Nanobody binder to a polyvalent protein-associated domain: variant notes

The most distinctive residue of this site is a glutamate on the target, set in a helix, with hydrophobic neighbours on either side and two loops of the binder closing over it. The target is a large polyvalent protein-associated domain-containing protein from bacteria, and the sequence used may be one domain of it. The binder is a nanobody. All structures and outcomes below were computed from a model's own scoring of the interface; nothing was measured.

Target sequence: MDDILNKDERFRYMLLDRMRTDCEYYLGNGGRNARELWAGDEQLQIEYMVALYNSFDEDSKPQWLTLDEIYEFKELMCDNSYK

Starting binder: EVQLLESGGGLVQAGDSLRLSCAASGRTDIIAVSGWFRQAPGKEREFVAAIYLLSGFTYYADSVKGRFTISRDNAKNTVYLQMNSLKPEDTAIYYCAAITWKGLTISTKESDYAYWGQGTQVTVSS

Co-folded model of the target and the binder:
Amino acid sequence: MDDILNKDERFRYMLLDRMRTDCEYYLGNGGRNARELWAGDEQLQIEYMVALYNSFDEDSKPQWLTLDEIYEFKELMCDNSYK
Amino acid sequence: EVQLLESGGGLVQAGDSLRLSCAASGRTDIIAVSGWFRQAPGKEREFVAAIYLLSGFTYYADSVKGRFTISRDNAKNTVYLQMNSLKPEDTAIYYCAAITWKGLTISTKESDYAYWGQGTQVTVSS
């Protein structure tokens, strides 16, 4: 986890966008298969995405993803009590 | 908003085990990471262990790897530190600390922790 936050800004944008796309696929045609997620696990995926989002200064936050949208992914993907 | 309360500290002999608890209250839904720090007399406070509350992912300071185990019970809003094979150098005040989702990063630095308990004393006699 720590090494992805040390990558340059362009890499971190690309990874966060990839992870967002993975979540959309997971919830749609990916059939909720955790292997389709970059992190391989729903809970880790969310933790990585939040940490990556927070790694950007306020003026550098991606315009295509908000923290609230990541929380929505968390709600949709991580209810492991009654799958 | 968030209150953290440690318990379980005490006086033990070298080689003994002890389990610390950290109960969270208030707006516990905002907590993403719970961790333990310790401060020995005359030393700076140092990182011990942390757990990501959603995934259960853990990491430890090198000095405690293999001896200490951090765990969580999310239903009780409680985090535990199981300390085995205790040594006199483990003597310290142990603090529970938390990082919120808004501040989430991967960190062993105490400056990234937003909420702190009052501490519980652990003393290991030789």

Numbering is sequential along each chain, not an antibody scheme. The glutamate is the target's Glu47. In the starting model, the binder's CDR2 reached it with Tyr52, Leu54 and Ser55, while CDR3 covered it with Trp101 and Leu104. Around it lay the target's Gln43, Leu44, Ile46, Val50, Asn54, Tyr71 and Lys74, with Met1, Asp2 and Leu5 at the edge. Each variant was built on the incumbent, the best design so far, and replaced it only if predicted to be better.

The first variant carried Tyr52→Arg/Leu104→Phe. Tyr52, in CDR2, lay against the target's Met1 and Glu47. Leu104, in CDR3, packed against Glu47 and Val50 and made a backbone hydrogen bond to Asn54. With both mutations in place, the binder was predicted to underperform the incumbent, which stayed as it was. The model gave no reliable placement for the variant, so its new contacts are unknown. Arginine's charge might have been expected to suit Glu47, but with two mutations at once neither can be blamed.

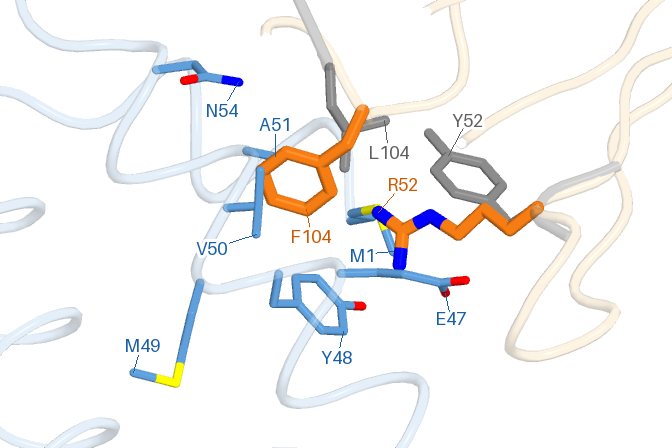
Tyr52→Arg/Leu104→Phe laid onto the earlier design's pose, with the old side chains gray, the new ones orange and target residues including Met1, Glu47, Val50 and Asn54 blue. Only one of the repeated predictions is pictured each time, with dashes for its possible hydrogen bonds; a bond that most other predictions lack is treated as absent in the text.

Next came Gly103→Tyr, in CDR3. The glycine, with no side chain, only grazed the target's Asn54. This variant was predicted to be a weaker binder than the incumbent, and the glycine was kept. Again the modelled pose was too uncertain to read contacts from. A likely reason is bulk: tyrosine puts a large ring where there had been almost nothing.

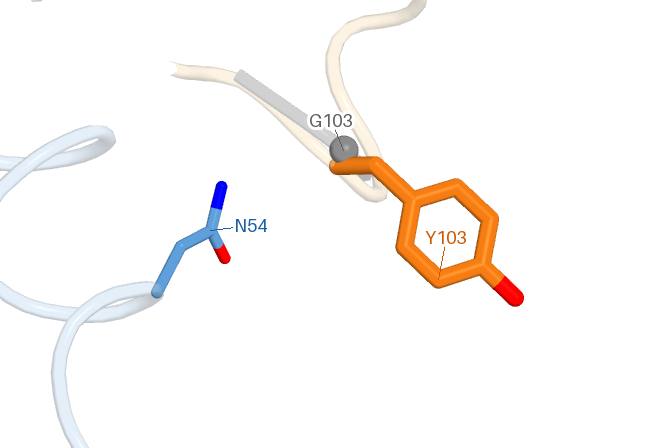
Gly103→Tyr laid onto the earlier design's pose, with the target's Asn54.

Ser55→Ala/Ile106→Thr changed one residue in each of the two main loops. Ser55, in CDR2, touched the target's Gln43 and Leu44 and hydrogen-bonded to Glu47 through both backbone and side chain. Ile106, in CDR3, sat against Met1, Asp2 and Leu5. The variant was expected to lose affinity for the target, and neither mutation was carried forward. No dependable pose came out. Alanine cannot make the serine's side-chain hydrogen bond, which may have contributed, but the pair does not separate the two effects.

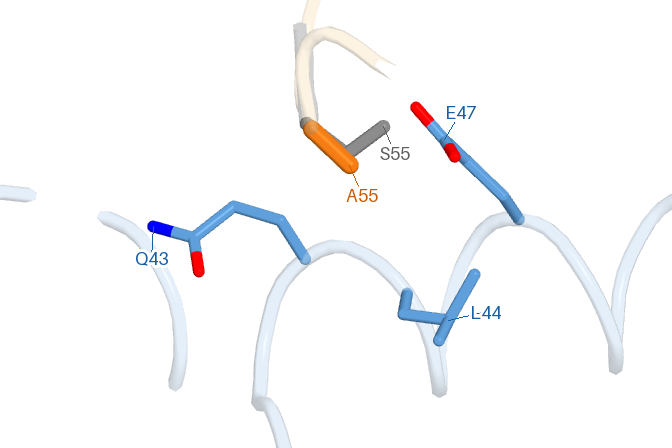
Ser55→Ala, with the target's Gln43, Leu44 and Glu47.

Trp101→Leu tested the broadest contact in CDR3. The tryptophan covered the target's Ile46, Glu47, Val50, Tyr71 and Lys74, and its backbone hydrogen-bonded to Asn54. The best guess from the model was that this mutation weakened binding, so Trp101 stayed. The new side chain's contacts could not be established. Leucine is also hydrophobic but smaller and not aromatic, so it probably covered less of the surface.

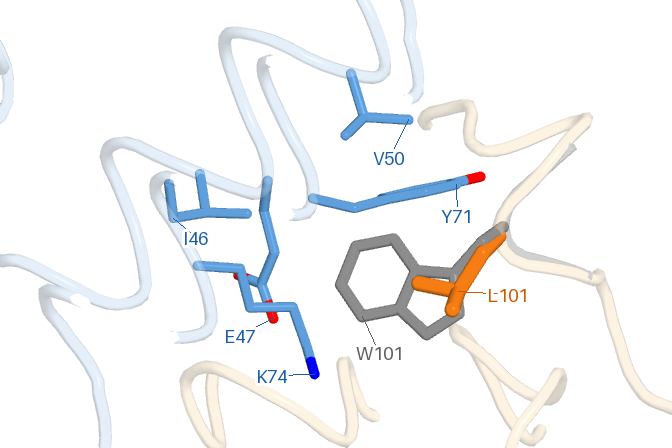
Trp101→Leu laid onto the earlier design's pose, with the target's Ile46, Glu47, Val50, Tyr71 and Lys74.

Leu104→Tyr returned to a CDR3 position already changed once, this time alone. The leucine still packed against the target's Glu47 and Val50, with its backbone bonded to Asn54. With tyrosine in place, the binder was predicted to fall behind the incumbent, and the leucine was retained. The pose was not trustworthy enough to show what the tyrosine touched. The larger, more polar side chain may simply have been a poor fit for leucine's place.

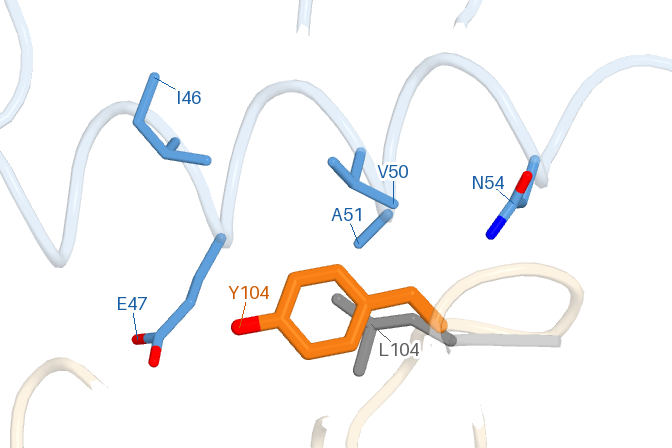
Leu104→Tyr laid onto the earlier design's pose, with target residues including Glu47, Val50, Ala51 and Asn54.

Trp101→Gln put a polar side chain in place of the tryptophan that spanned the target's Ile46, Glu47, Val50, Tyr71 and Lys74. The variant was predicted to be a weaker binder than the incumbent, and the mutation was dropped. Its contacts remained unresolved. Glutamine offers neither the aromatic ring nor the hydrophobic surface of tryptophan, which is the likeliest cause.

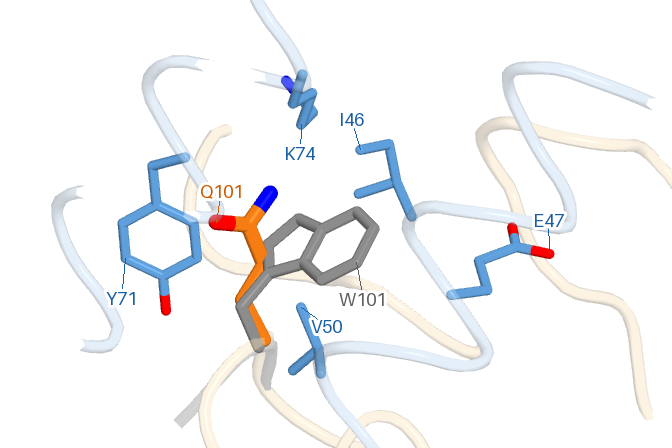
Trp101→Gln laid onto the earlier design's pose, with the target's Ile46, Glu47, Val50, Tyr71 and Lys74.

Thr105→Tyr enlarged a CDR3 residue that only brushed the target's Leu5 and Ala51. The variant was predicted to lose affinity for the target, so the threonine remained. The model was unsure where the changed binder sat. Crowding by the much bigger tyrosine is a reasonable inference.

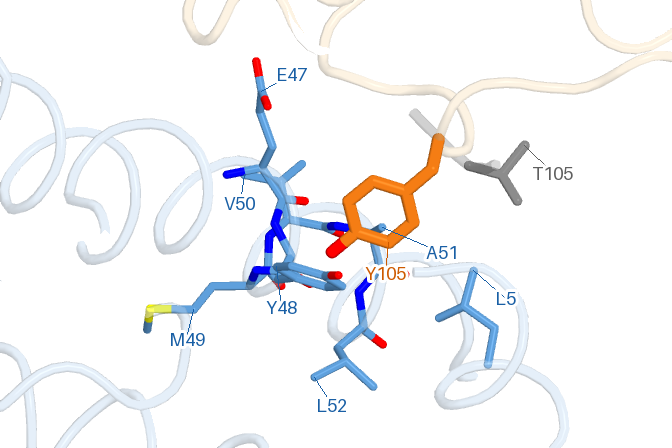
Thr105→Tyr laid onto the earlier design's pose, with target residues including Leu5, Glu47, Val50 and Ala51.

Trp101→Met offered a flexible hydrophobic side chain at the same central position, against the same five target residues. The model's verdict was that it, too, probably weakened binding, and Trp101 was kept. No new contacts could be assigned with confidence. Methionine lacks the flat aromatic surface, as leucine and glutamine did.

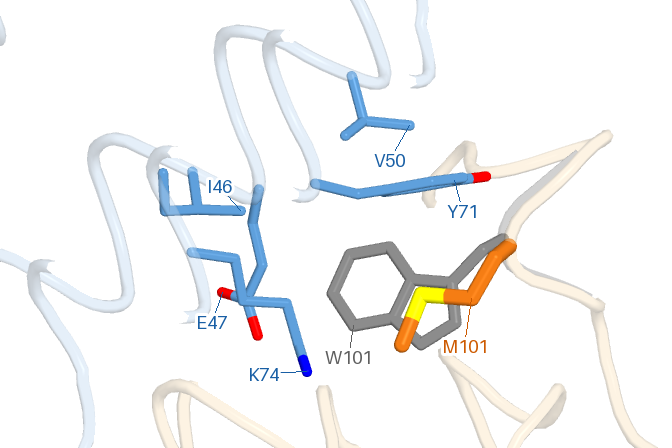
Trp101→Met laid onto the earlier design's pose, with the target's Ile46, Glu47, Val50, Tyr71 and Lys74.

Gly103→Asp/Thr108→His changed two CDR3 residues with little hold on the target. Gly103 grazed Asn54, and Thr108 had no lasting contact. With both mutations in place, the binder was predicted to outbind the incumbent, and both were carried forward. Yet the contacts at these positions hardly changed: Asp103 still only skimmed Asn54, and His108 had no steady partner. They do not explain the gain, and neither mutation can claim it.

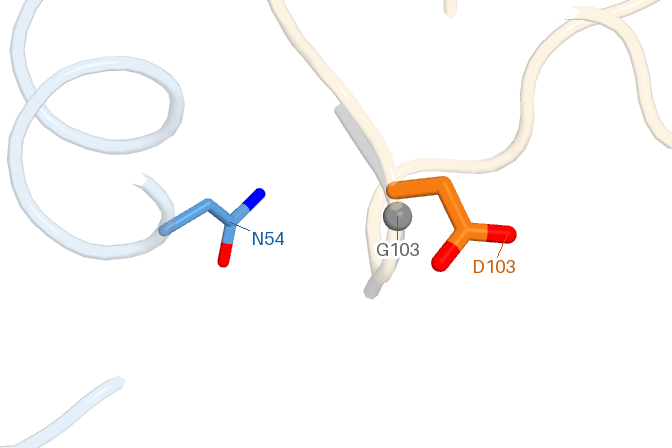
Gly103→Asp, with the target's Asn54.

Ile106→Thr was then tried without a change at Ser55. In the new incumbent, Ile106 lay against the target's Asp2 and Leu5. This variant was predicted to be a stronger binder than the incumbent, and Thr106 was carried forward. It kept its contact with Leu5 but lost the one with Asp2. A smaller, more polar side chain may suit this edge, which mixes an acidic residue with hydrophobic ones.

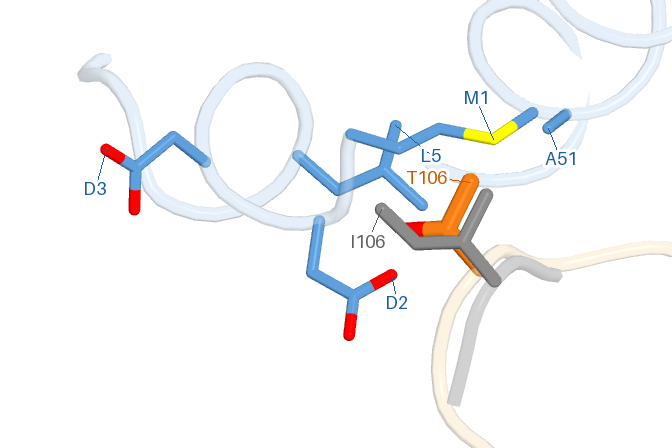
Ile106→Thr, with target residues including Met1, Asp2, Leu5 and Ala51.

Val33→Ile was a small enlargement in CDR1, at a residue with no steady contact with the target. The variant was predicted to lose a great deal of affinity, and Val33 stayed. No reliable pose was obtained. Direct contacts cannot account for so large a drop; the extra bulk may have disturbed packing within the binder.

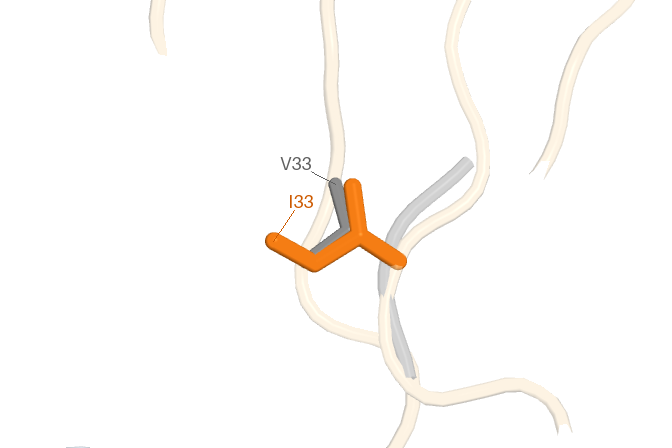
Val33→Ile, with no target residue close enough to be drawn.

Tyr52→Ser/Leu54→Ile altered two CDR2 residues. Tyr52 now touched only the target's Glu47, while Leu54 packed against Gln43, Ile46, Glu47 and Lys74 and made a backbone hydrogen bond to Glu47. The model's estimate was that the pair weakened binding severely, and neither was kept. The new contacts could not be read. Serine gives up the aromatic ring, which may matter, but the effects of the two mutations cannot be told apart.

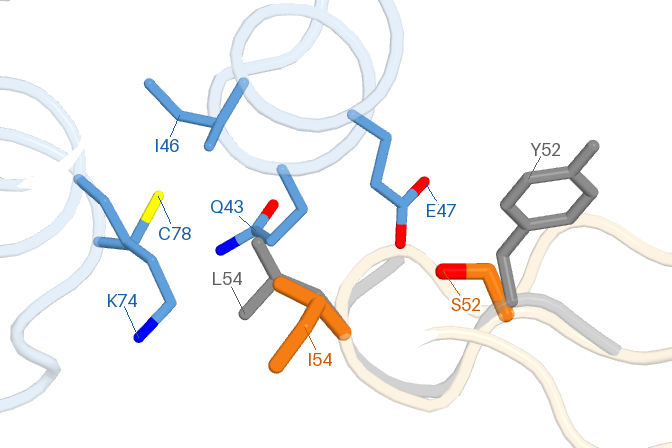
Tyr52→Ser/Leu54→Ile laid onto the earlier design's pose, with the target's Gln43, Ile46, Glu47, Lys74 and Cys78.

Asp112→Ala removed a charge near the end of CDR3, from a residue without steady contact with the target. With alanine there, the binder was predicted to outperform the incumbent, and the mutation was carried forward. Ala112 made no steady contact either, but others shifted. Thr105 now packed against the target's Asn54 and His108 hydrogen-bonded to Asp2, while Phe57 lost Met1 and Thr106 lost its packing on Leu5. Losing the charge may have let the loop settle differently, though this is only an inference.

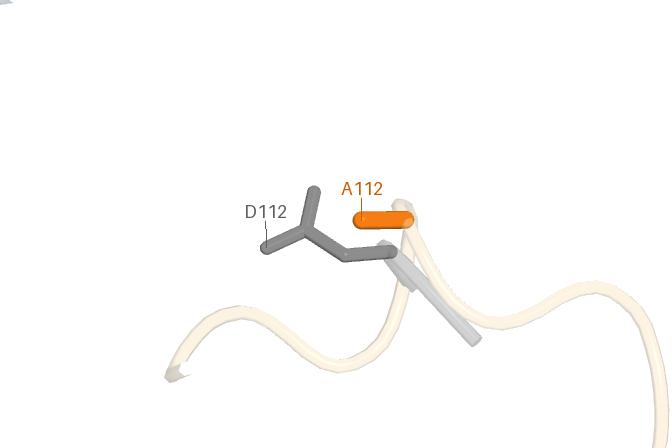
Asp112→Ala, with no target residue close enough to be drawn.

His108→Thr restored the starting residue at a CDR3 position that now packed against the target's Asp2 and hydrogen-bonded to it. The variant was predicted to be about level with the incumbent, so His108 was retained. Thr108 merely skimmed Asp2, and Leu104 lost its contact with Glu47, but the side chain of Tyr59 gained a hydrogen bond to the backbone of Met1. These gains and losses may have roughly cancelled.

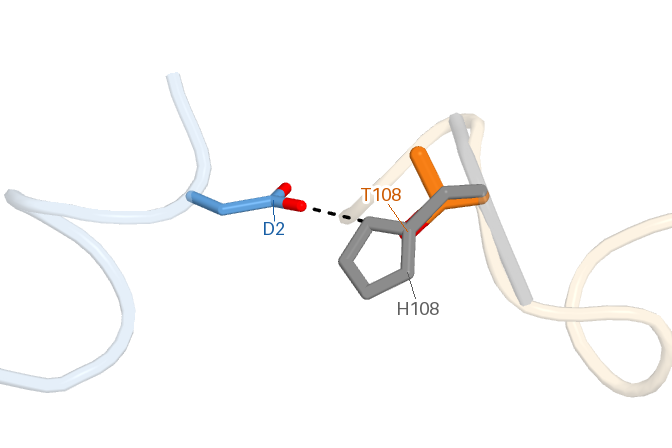
His108→Thr, with the target's Asp2.

Lys102→Glu/Leu104→Ile changed two CDR3 neighbours. Lys102 made a backbone hydrogen bond to the target's Asn54. Leu104 did the same and packed against Glu47, Val50 and Ala51. This variant was expected to lose much of its affinity, and both mutations were dropped. Its pose was too doubtful to interpret. Replacing a positive charge with a negative one near an acidic residue such as Glu47 looks unfavourable, but the isoleucine may share the blame.

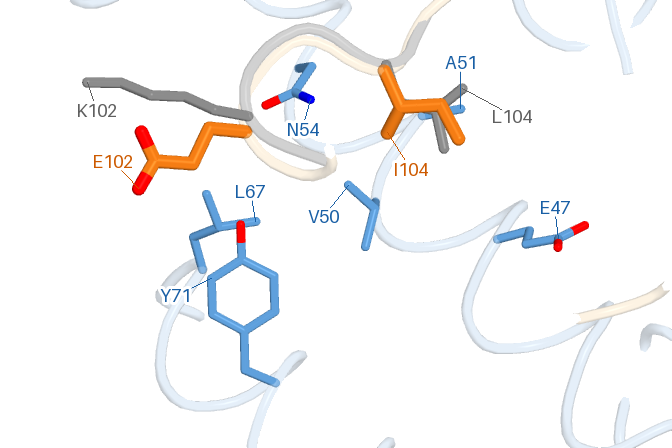
Lys102→Glu/Leu104→Ile, with target residues including Glu47, Val50, Ala51, Asn54 and Tyr71.

Lys102→Ser isolated the lysine position, where the backbone hydrogen bond to the target's Asn54 was the only listed contact. The model's judgement was that this mutation weakened binding markedly, and Lys102 stayed. Ser102 kept that backbone bond, while Leu104 lost its contact with the target's Ala51. Since the bond survived, loss of the lysine's positive charge is a plausible cause.

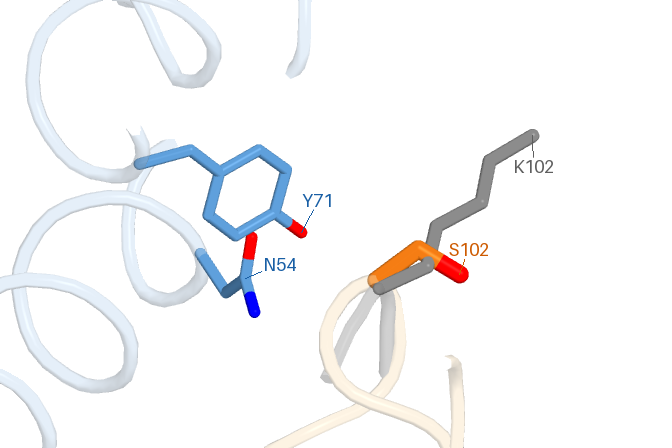
Lys102→Ser, with the target's Asn54 and Tyr71.

Tyr52→Trp/Leu54→Ser went back to the CDR2 pair. Tyr52 touched the target's Met1 and Glu47, and Leu54 packed against Gln43, Ile46, Glu47 and Lys74 with a backbone bond to Glu47. With both mutations in place, the binder was predicted to fall far short of the incumbent, and neither was adopted. The model could not place it reliably. Serine forfeits leucine's hydrophobic surface, a likely handicap, but the larger tryptophan might also have contributed.

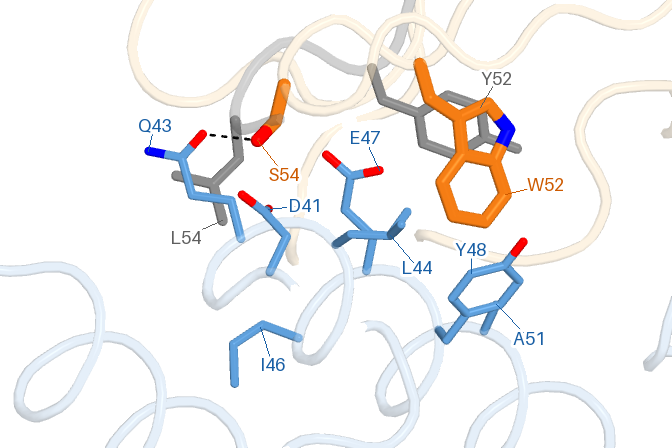
Tyr52→Trp/Leu54→Ser, with target residues including Gln43, Leu44, Ile46, Glu47 and Ala51.

The best design overall was therefore the start plus Gly103→Asp, Ile106→Thr, Thr108→His and Asp112→Ala. It was predicted to bind far better than the starting design, with moderate confidence in the modelled interface.

Final binder: EVQLLESGGGLVQAGDSLRLSCAASGRTDIIAVSGWFRQAPGKEREFVAAIYLLSGFTYYADSVKGRFTISRDNAKNTVYLQMNSLKPEDTAIYYCAAITWKDLTTSHKESAYAYWGQGTQVTVSS

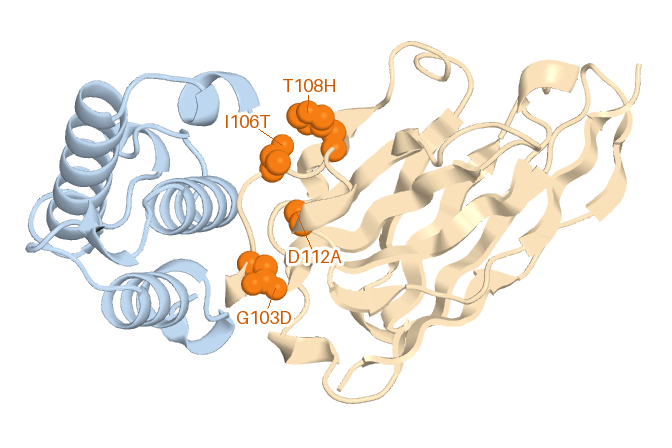
The whole final complex, with the target pale blue, the binder pale orange and the side chains that differ from the start shown as orange spheres.

Taken together, the predictions favor a hydrophobic, partly aromatic core around the target's Glu47, with polar contacts at its rim. The clearest lesson is at position 101, which wants tryptophan: leucine, methionine and glutamine were each tried alone, and all were predicted to be worse. Position 104 favors leucine. Tyrosine alone was predicted to be worse, while phenylalanine and isoleucine failed only in company. Lysine at 102 seems to matter beyond its backbone bond, since serine kept that bond and still fared far worse. In CDR2, Tyr52 and Leu54 are best left alone, though they were never tested separately from other changes. Ser55 probably deserves the same care: alanine failed there alongside Ile106→Thr, which was later favorable alone in a different background. Near the target's Asp2 and Leu5, threonine is favored at 106, while histidine and threonine at 108 look interchangeable. Large aromatics are best avoided at 103 and 105, and so is added bulk at position 33, even though it lies away from the target. Alanine at 112 is favored, for reasons the contacts do not settle.